# Nanobody replacements against an AbrB/MazE/SpoVT family protein

This site asks a binder to cover greasy side chains, pair with the backbone of a strand and accommodate several charged residues, all on neighbouring stretches of helix, loop and strand. The target is an AbrB/MazE/SpoVT family DNA-binding domain-containing protein from Chloroflexota, possibly a single domain of it, and the binder is a nanobody. All structures and binding effects here are predictions, and experiments might disagree.

Target sequence: MERAHQTISGDGLQIPLPLMQRYGLQPGAQVVLELGVEGIRVLPALAHRAKIESRALRHLLRHLGDAVTIEARQREDAWRVTVFASDSLRPIGELIYDLAGDFLEKPSTPLETMRRRAVEVMGDQ

Starting nanobody: QVKLEESGGGLVQAGGSLRLSCAASERAFRRATFAWFRQAPGAEREFVAVIMWADLEIYYADSVKGRFTISRDNAKVTVYLQMNNLKREDTAVYFCAVIDTGPSGRRIQFRIYWGQGTQVTVSS

A model of the two together, with the target as the first chain:
């Protein structure tokens, strides 16, 4: 456990930027303050499932037709959104988001690939 | 059954403004997500804006950010698209869409219902 000493001023609690950056907090980042009887915890603002689902819907609506099914699961270091064409049980791709909810293009399935697979799934039915 | 009635399209000069309206006929959809799409001649339909029911989160295509504003009146199940500083590339048929969501355990099914479209033409 690491300890640091800080003084509260008229501007409140000031945490040196180098210390914040060691814990993944950058200028402009939002945080959650958990206020408890034992103290205050400062945590990164993490995306909720609903935010991930909304971002996935936005991404998919640009290129998909009348229906799509998704399943968002949080992994240790990322959100994985599995995409299914309509009510098919076969996945057509994945959209990957980091824990803050930002899209990760490289590990994600390109939209054109998912569109092609969706046509193949519907054609096989 | 979902029925969407779009209005507010027309001819406008570049730099002008239009307000599109989309009324849904089913009260059950007042808690639905609404979106606007557009399709220019010879192009694929493209996303313009969405307003999410659950958190009222709003997203815009990059091409319209700062110029277009989506809003909704949940009691009337009506969504609006205010379009300002219109450009020639905004010329398209604009479609209202209602996205009905049906959670099933860990899965979310999105079913999209489309309006008939309303023509927006931006002249030079």
């Amino acid at each position: 456990m690491e300890r640091a000493h800080q003084t509260i001023s008229g501007d409140g609690l000031q945490i040196p930027l180098p210390l914040m950056q060691r814990y993944g907090l950058q200028p402009g980042a939002q945080v959650v303050l958990e206020l408890g009887v034992e103290g205050i915890r400062v945590l990164p603002a993490l995306a909720h499932r609903a935010k991930i689902e909304s971002r996935a819907l936005r991404h998919l609506l640009r290129h998909l037709g009348d229906a799509v099914t998704i399943e968002a699961r949080q992994r240790e270091d990322a959100w994985r959104v599995t995409v299914f064409a309509s009510d098919s049980l076969r996945p057509i791709g994945e959209l990957i988001y980091d824990l803050a909810g930002d899209f990760l293009e490289k590990p994600s399935t390109p939209l054109e690939t998912m569109r092609r697979r969706a046509v193949e799934v519907m054609g096989d039915q | 059954q979902v029925k969407l009635e779009e209005s507010g399209g027309g001819l406008v000069q570049a730099g002008g403004s239009l307000r599109l309206s989309c009324a849904a006929s089913e009260r059950a959809f007042r808690r639905a997500t609404f979106a606007w799409f557009r399709q220019a001649p010879g192009a694929e339909r493209e996303f313009v804006a969405v307003i999410m029911w659950a958190d009222l989160e709003i997203y815009y295509a990059d091409s319209v950010k700062g110029r277009f504003t989506i809003s909704r009146d949940n009691a009337k199940v009506t969504v609006y698209l205010q379009m300002n500083n219109l450009k020639r590339e905004d010329t398209a048929v604009y479609f209202c869409a209602v996205i009905d969501t049906g959670p099933s355990g860990r899965r979310i099914q999105f079913r999209i219902y489309w309006g008939q479209g309303t023509q927006v033409t931006v002249s030079s």

Residues are numbered sequentially along each chain, not by an antibody scheme. At the start, the nanobody's CDR2 and framework meet a target helix, while CDR3 runs along a target strand. Each mutant is made from the incumbent, the best design so far, and compared with it.

## F110L

Binder Phe110, in CDR3, rests against target Leu57, Val68 and Ile70, and its backbone hydrogen-bonds to that of Val68. Leucine here is predicted to diminish binding, and the starting design stays the incumbent. The mutant has no reliable pose to inspect, but a smaller aliphatic side chain may fill the space between helix and strand less well than the ring.

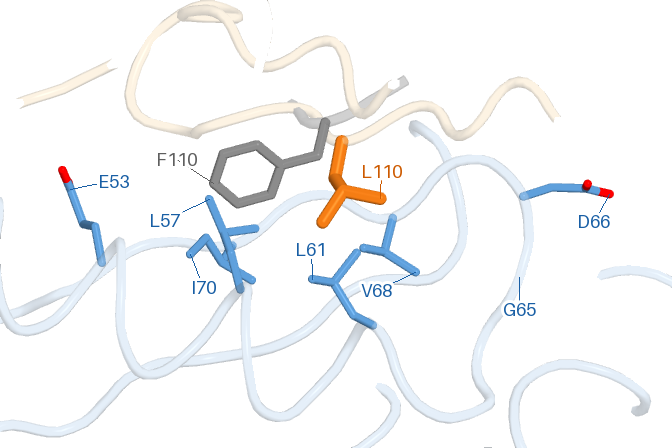
F110L near target Leu57, Val68 and Ile70, with the old side chain gray, the new one orange and target residues blue. Dashes in these pictures mark polar contacts in a single prediction; the text follows the consensus of the predictions, so the two can differ.

## R107Y

In CDR3, binder Arg107 lies across target Thr69, Glu71 and Phe84 and forms a salt bridge with Glu71. With tyrosine, predicted binding is about the same, so arginine stays. The ring covers the same residues and reaches target Leu89, which may offset the lost charge pair.

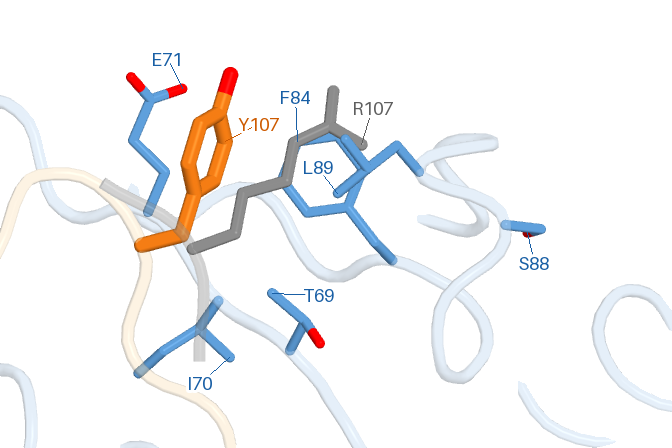
R107Y with target Thr69, Glu71, Phe84 and Leu89.

## I112P

Binder Ile112, also in CDR3, touches target Leu61 and Asp66 and shares a backbone hydrogen bond with Asp66. Proline is predicted to boost binding, and this mutant becomes the incumbent.

Pro112 sits against Leu64, Asp66 and Ala67 in the target loop, and binder Arg111 gains contact with Ala67. The backbone bond goes, as does a hydrogen bond from binder Trp114 to Asp66. Proline's compact ring and restricted backbone plausibly suit this loop well enough to outweigh those losses.

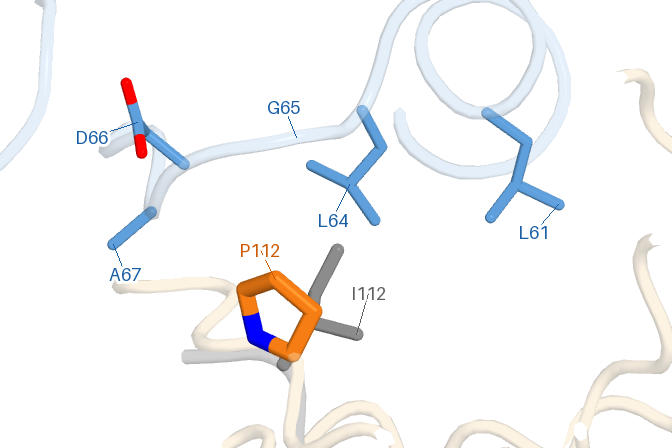
I112P beside target Leu61, Leu64, Asp66 and Ala67.

## Q109N

Binder Gln109, in CDR3, touches target Ala67 and hydrogen-bonds to Asp87. Shortening it to asparagine leaves predicted binding essentially unchanged, and glutamine is kept. Asn109 bonds to target Thr69 instead, apparently an even exchange of polar partners.

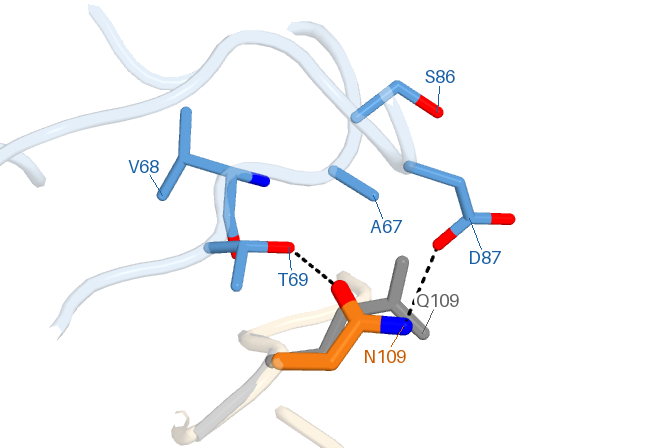
Q109N with target Ala67, Thr69 and Asp87.

## A54L

Binder Ala54, in CDR2, makes no lasting contact with the target. Its replacement by leucine is predicted to boost binding and is carried forward alongside I112P.

The longer side chain reaches Ala50, Lys51 and Ser54 on the target helix, while binder Ile108 gains contact with target Glu53 and Ile70. Leucine probably helps by covering surface that alanine cannot reach. Even a lysine offers a hydrocarbon stem for such packing.

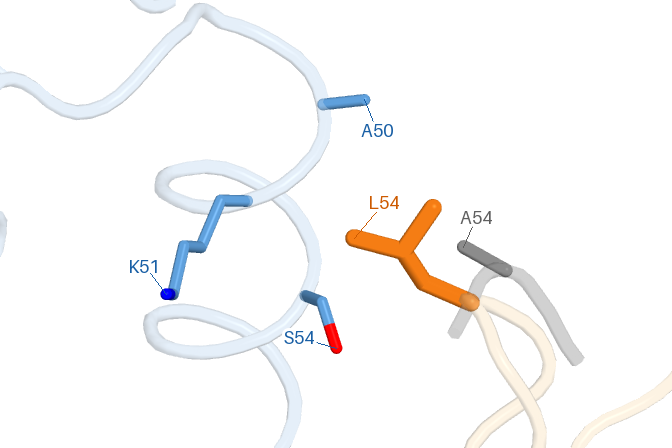
A54L against target Ala50, Lys51 and Ser54.

## W53A

Next door in CDR2, binder Trp53 leans on target Glu53, Ser54 and Leu57. Cutting it back to alanine makes little difference to predicted binding, and the incumbent stands. Ala53 has no persistent target contact, and binder Ile99 loses touch with target Leu61 and Leu64. The contacts do not explain why these losses cost so little.

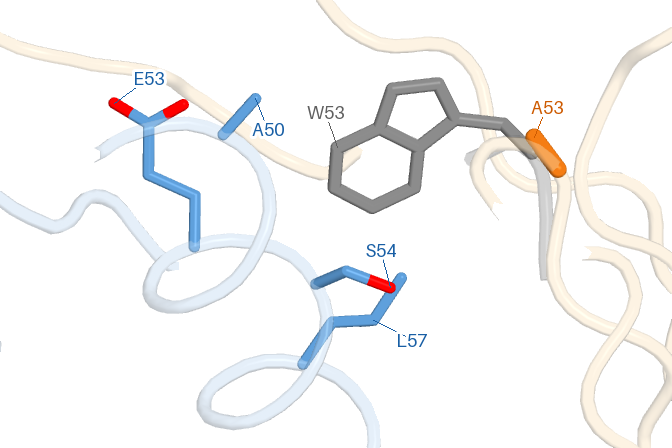
W53A with target Glu53, Ser54 and Leu57.

## I108V

Binder Ile108, in CDR3, contacts target Glu53 and Ile70 and pairs with the Ile70 backbone. Valine is predicted to boost binding, so I108V joins I112P and A54L in the incumbent.

Val108 keeps the backbone hydrogen bond but gives up the side-chain contacts, and binder Trp53 loses contact with target Leu57. Nothing in these changes accounts for the gain.

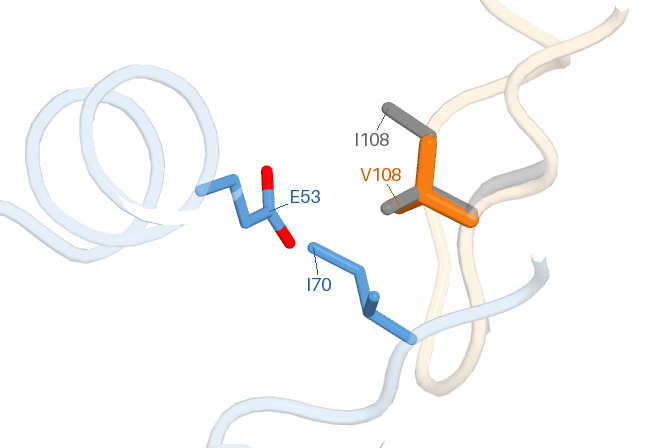
I108V near target Glu53 and Ile70.

## Q109R

In the incumbent, binder Gln109 touches only target Ala67. Predicted binding holds about level with arginine, which is not adopted. Arg109 forms a salt bridge with target Asp87, while binder Arg107 gains contact with target Ile70 and a hydrogen bond to the Ser88 backbone. The new polar interactions may only repay the cost of taking these groups out of water.

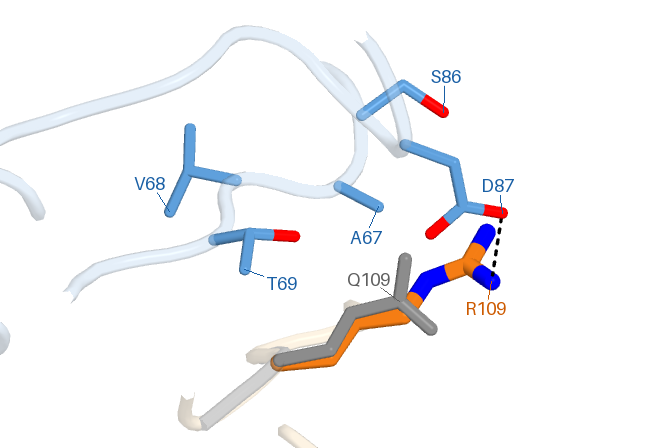
Q109R with target Ala67, Thr69 and Asp87.

## F110K

This mutant puts lysine in place of binder Phe110, whose ring meets target Leu57, Val68 and Ile70. The replacement is predicted to diminish binding sharply and is dropped. No dependable pose emerges. A likely cause is that lysine both removes the ring and brings a charge into hydrophobic surroundings.

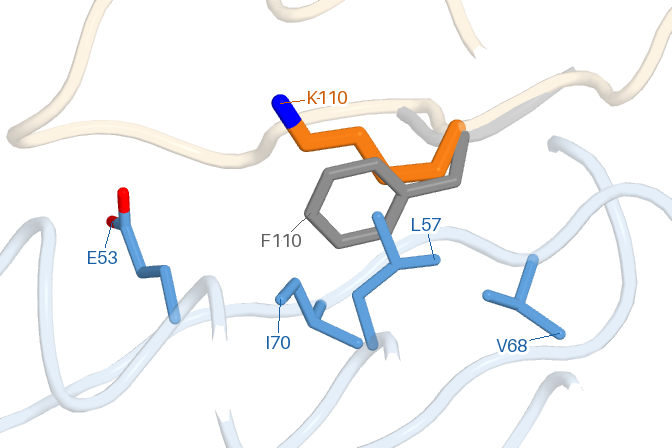
F110K among target Leu57, Val68 and Ile70.

## L54Q

Glutamine replaces binder Leu54, which covers target Ala50, Lys51 and Ser54. This is predicted to diminish binding, so leucine remains. Gln54 only grazes target Ala50, Glu53 and Ser54, and the salt bridge from binder framework Glu44 to target Arg115 disappears. Together with the alanine result, this suggests that the position needs nonpolar bulk as well as reach.

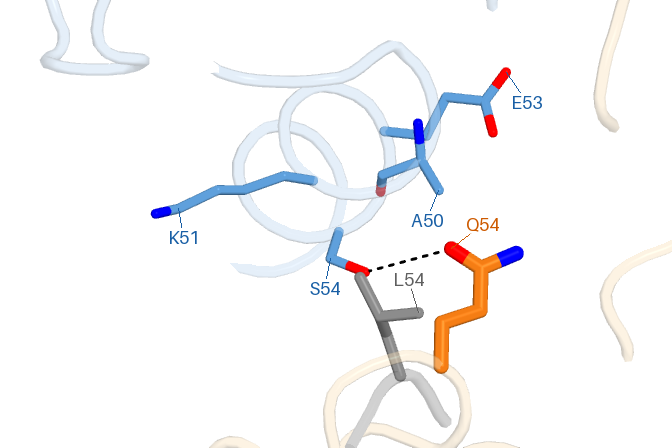
L54Q with target Ala50, Lys51, Glu53 and Ser54.

## F110Q

Here glutamine takes the place of binder Phe110 against target Leu57, Val68 and Ile70. It is predicted to diminish binding greatly, and the incumbent is retained.

Gln110 keeps the backbone bond to Val68, touches Leu57 and hydrogen-bonds to its backbone, but no longer packs with Val68 or Ile70. Elsewhere, binder Phe47 shifts from target Leu61 to Arg62, and binder Tyr59 gains a hydrogen bond to target Arg58. Binder Thr33 loses target Leu57, and the Glu44 salt bridge breaks. New hydrogen bonds seem a poor substitute for the ring's hydrophobic fit.

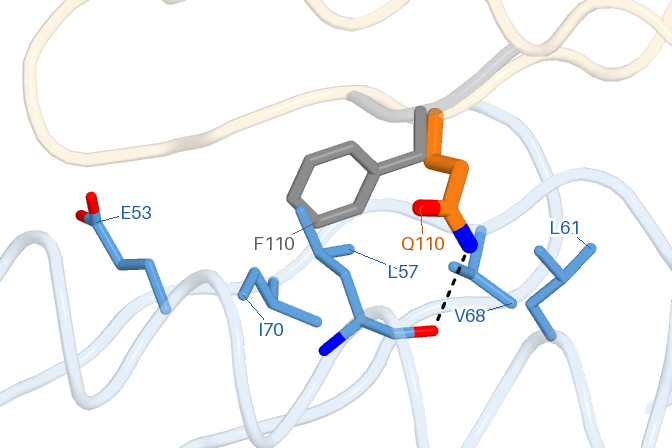
F110Q with target Leu57, Leu61, Val68 and Ile70.

## P112L

Binder Pro112 nestles against target Leu64, Asp66 and Ala67. Exchanging it for leucine is predicted to diminish binding by a wide margin, and proline stays.

Leu112 touches only Leu64. CDR2 loosens too, with binder Met52 losing target Arg58 and binder Leu54 losing target Lys51 and Ser54. Since isoleucine also fares worse than proline, the ring's shape and rigidity probably matter more than hydrophobic bulk.

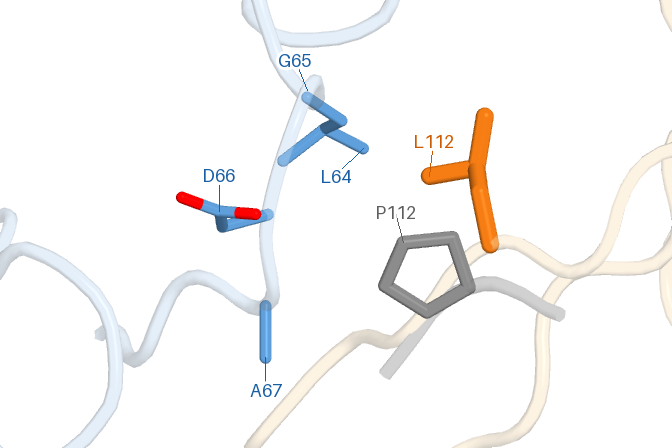
P112L beside target Leu64, Asp66 and Ala67.

## V108L

Binder Val108 engages the target through its backbone bond to Ile70. Leucine has no clear effect on predicted binding, so valine is kept. Leu108 preserves that bond and touches target Glu53. Binder Trp53 regains target Leu57, while binder Gln109 loses target Ala67. Because leucine matches valine, size alone cannot explain valine's advantage over isoleucine.

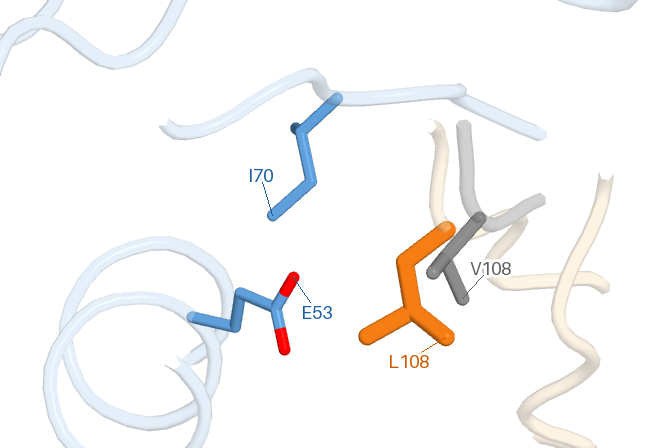
V108L near target Glu53 and Ile70.

## R107F

Phenylalanine replaces binder Arg107, which spans target Thr69, Glu71 and Phe84 and pairs its charge with Glu71. Binding is predicted to stay much as it was, and the incumbent is unchanged. Phe107 covers the same residues without a salt bridge. As with tyrosine, covering this surface appears to serve about as well as pairing charges.

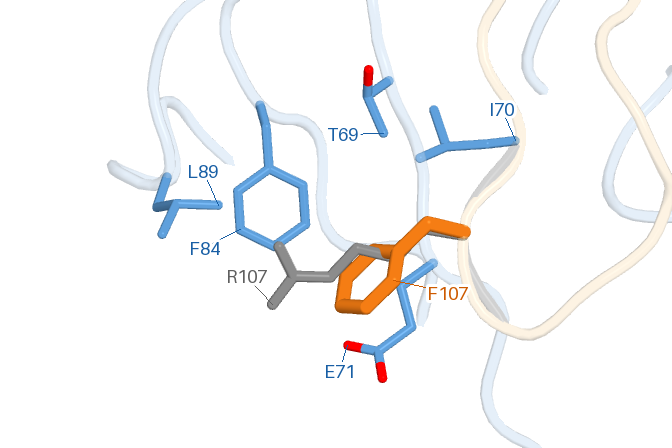
R107F with target Thr69, Glu71 and Phe84.

## R106T

Binder Arg106, in CDR3, touches target Glu71 and forms a salt bridge with it, but also lies near the positive Arg73. Threonine brings no appreciable change in predicted binding and is not carried forward. Thr106 still touches Glu71. Removing the attraction and the repulsion together may roughly balance out.

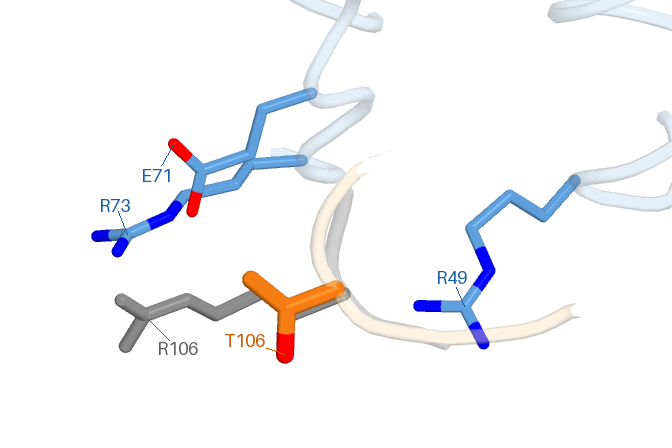
R106T with target Arg49, Glu71 and Arg73.

## M52W

Binder Met52, in CDR2, lies along Ser54, Leu57 and Arg58 of the target helix. Tryptophan is predicted to diminish binding severely, so methionine stays.

Trp52 contacts target Glu53, Ser54 and Leu57 but not Arg58. Binder Thr33 loses target Leu57, and binder Leu54 loses target Ala50 and Lys51. The rigid indole probably displaces its neighbours from a surface that flexible methionine can follow.

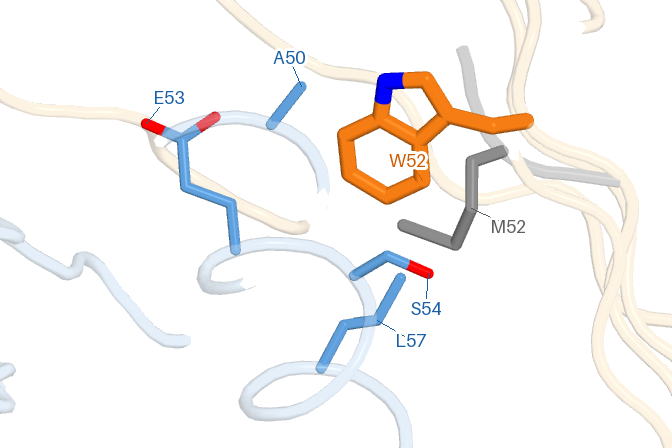
M52W near target Glu53, Ser54 and Leu57, with the old binder superimposed on the new pose.

## F110W

Tryptophan enlarges the ring of binder Phe110, which contacts target Leu57, Val68 and Ile70. This mutant is predicted to diminish binding steeply and is set aside.

Trp110 keeps Leu57, Val68 and the backbone bond, but reaches target Leu61 in place of Ile70, and binder Gln109 loses target Ala67. With leucine, lysine and glutamine also falling short, the site seems to select phenylalanine's particular size and shape.

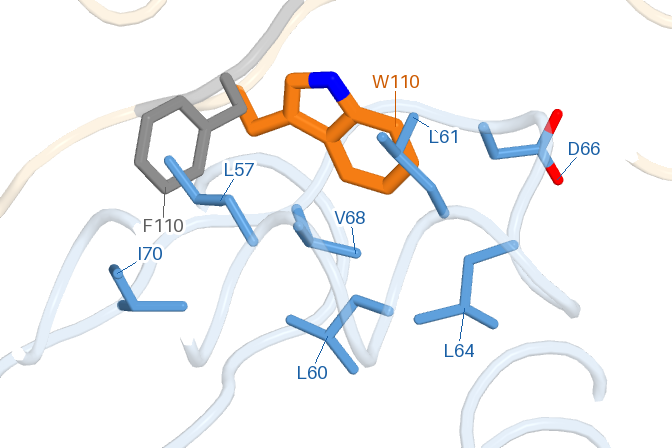
F110W with target Leu57, Leu61, Val68 and Ile70.

## A54L+I108V+I112P

The best design overall carries these three replacements. Its modelled interface is confident, and it is predicted to bind far better than the start.

Final nanobody: QVKLEESGGGLVQAGGSLRLSCAASERAFRRATFAWFRQAPGAEREFVAVIMWLDLEIYYADSVKGRFTISRDNAKVTVYLQMNNLKREDTAVYFCAVIDTGPSGRRVQFRPYWGQGTQVTVSS

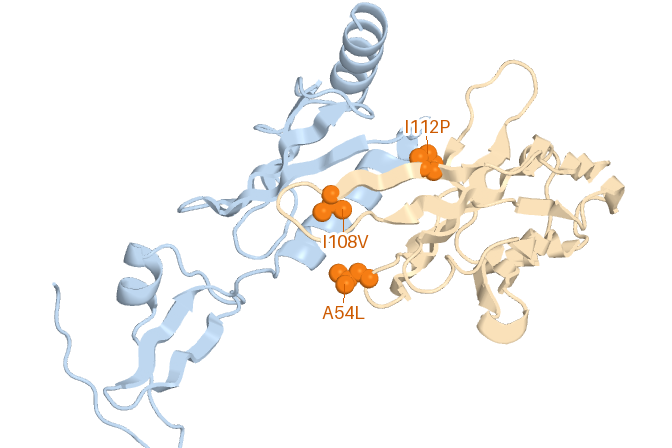
The whole final complex, with the target pale blue, the binder pale orange and the side chains that differ from the start as orange spheres.

## What the target wants

The predictions favor a closely fitted hydrophobic centre. Binder Phe110 links target Leu57 on the helix with Val68 and Ile70 on the strand, and the backbones of binder positions 108 and 110 pair with that strand. Binder Thr33, Phe37, Phe47, Val50 and Ile99 add contacts around target Leu57, Leu61 and Leu64, though none was itself replaced.

Around this centre, the preferred binder residues are proline at 112 against the target loop, and flexible methionine at 52 and nonpolar leucine at 54 against the helix. Valine or leucine serves at 108, with valine beating isoleucine for reasons that remain unclear.

Binder positions 53, 106, 107 and 109 tolerate the replacements tried, and adding or removing a salt bridge at 106, 107 or 109 has little predicted effect. The predictions argue against smaller, polar, charged or larger side chains at 110, tryptophan at 52, alanine or glutamine at 54, and branched aliphatic residues in place of Pro112.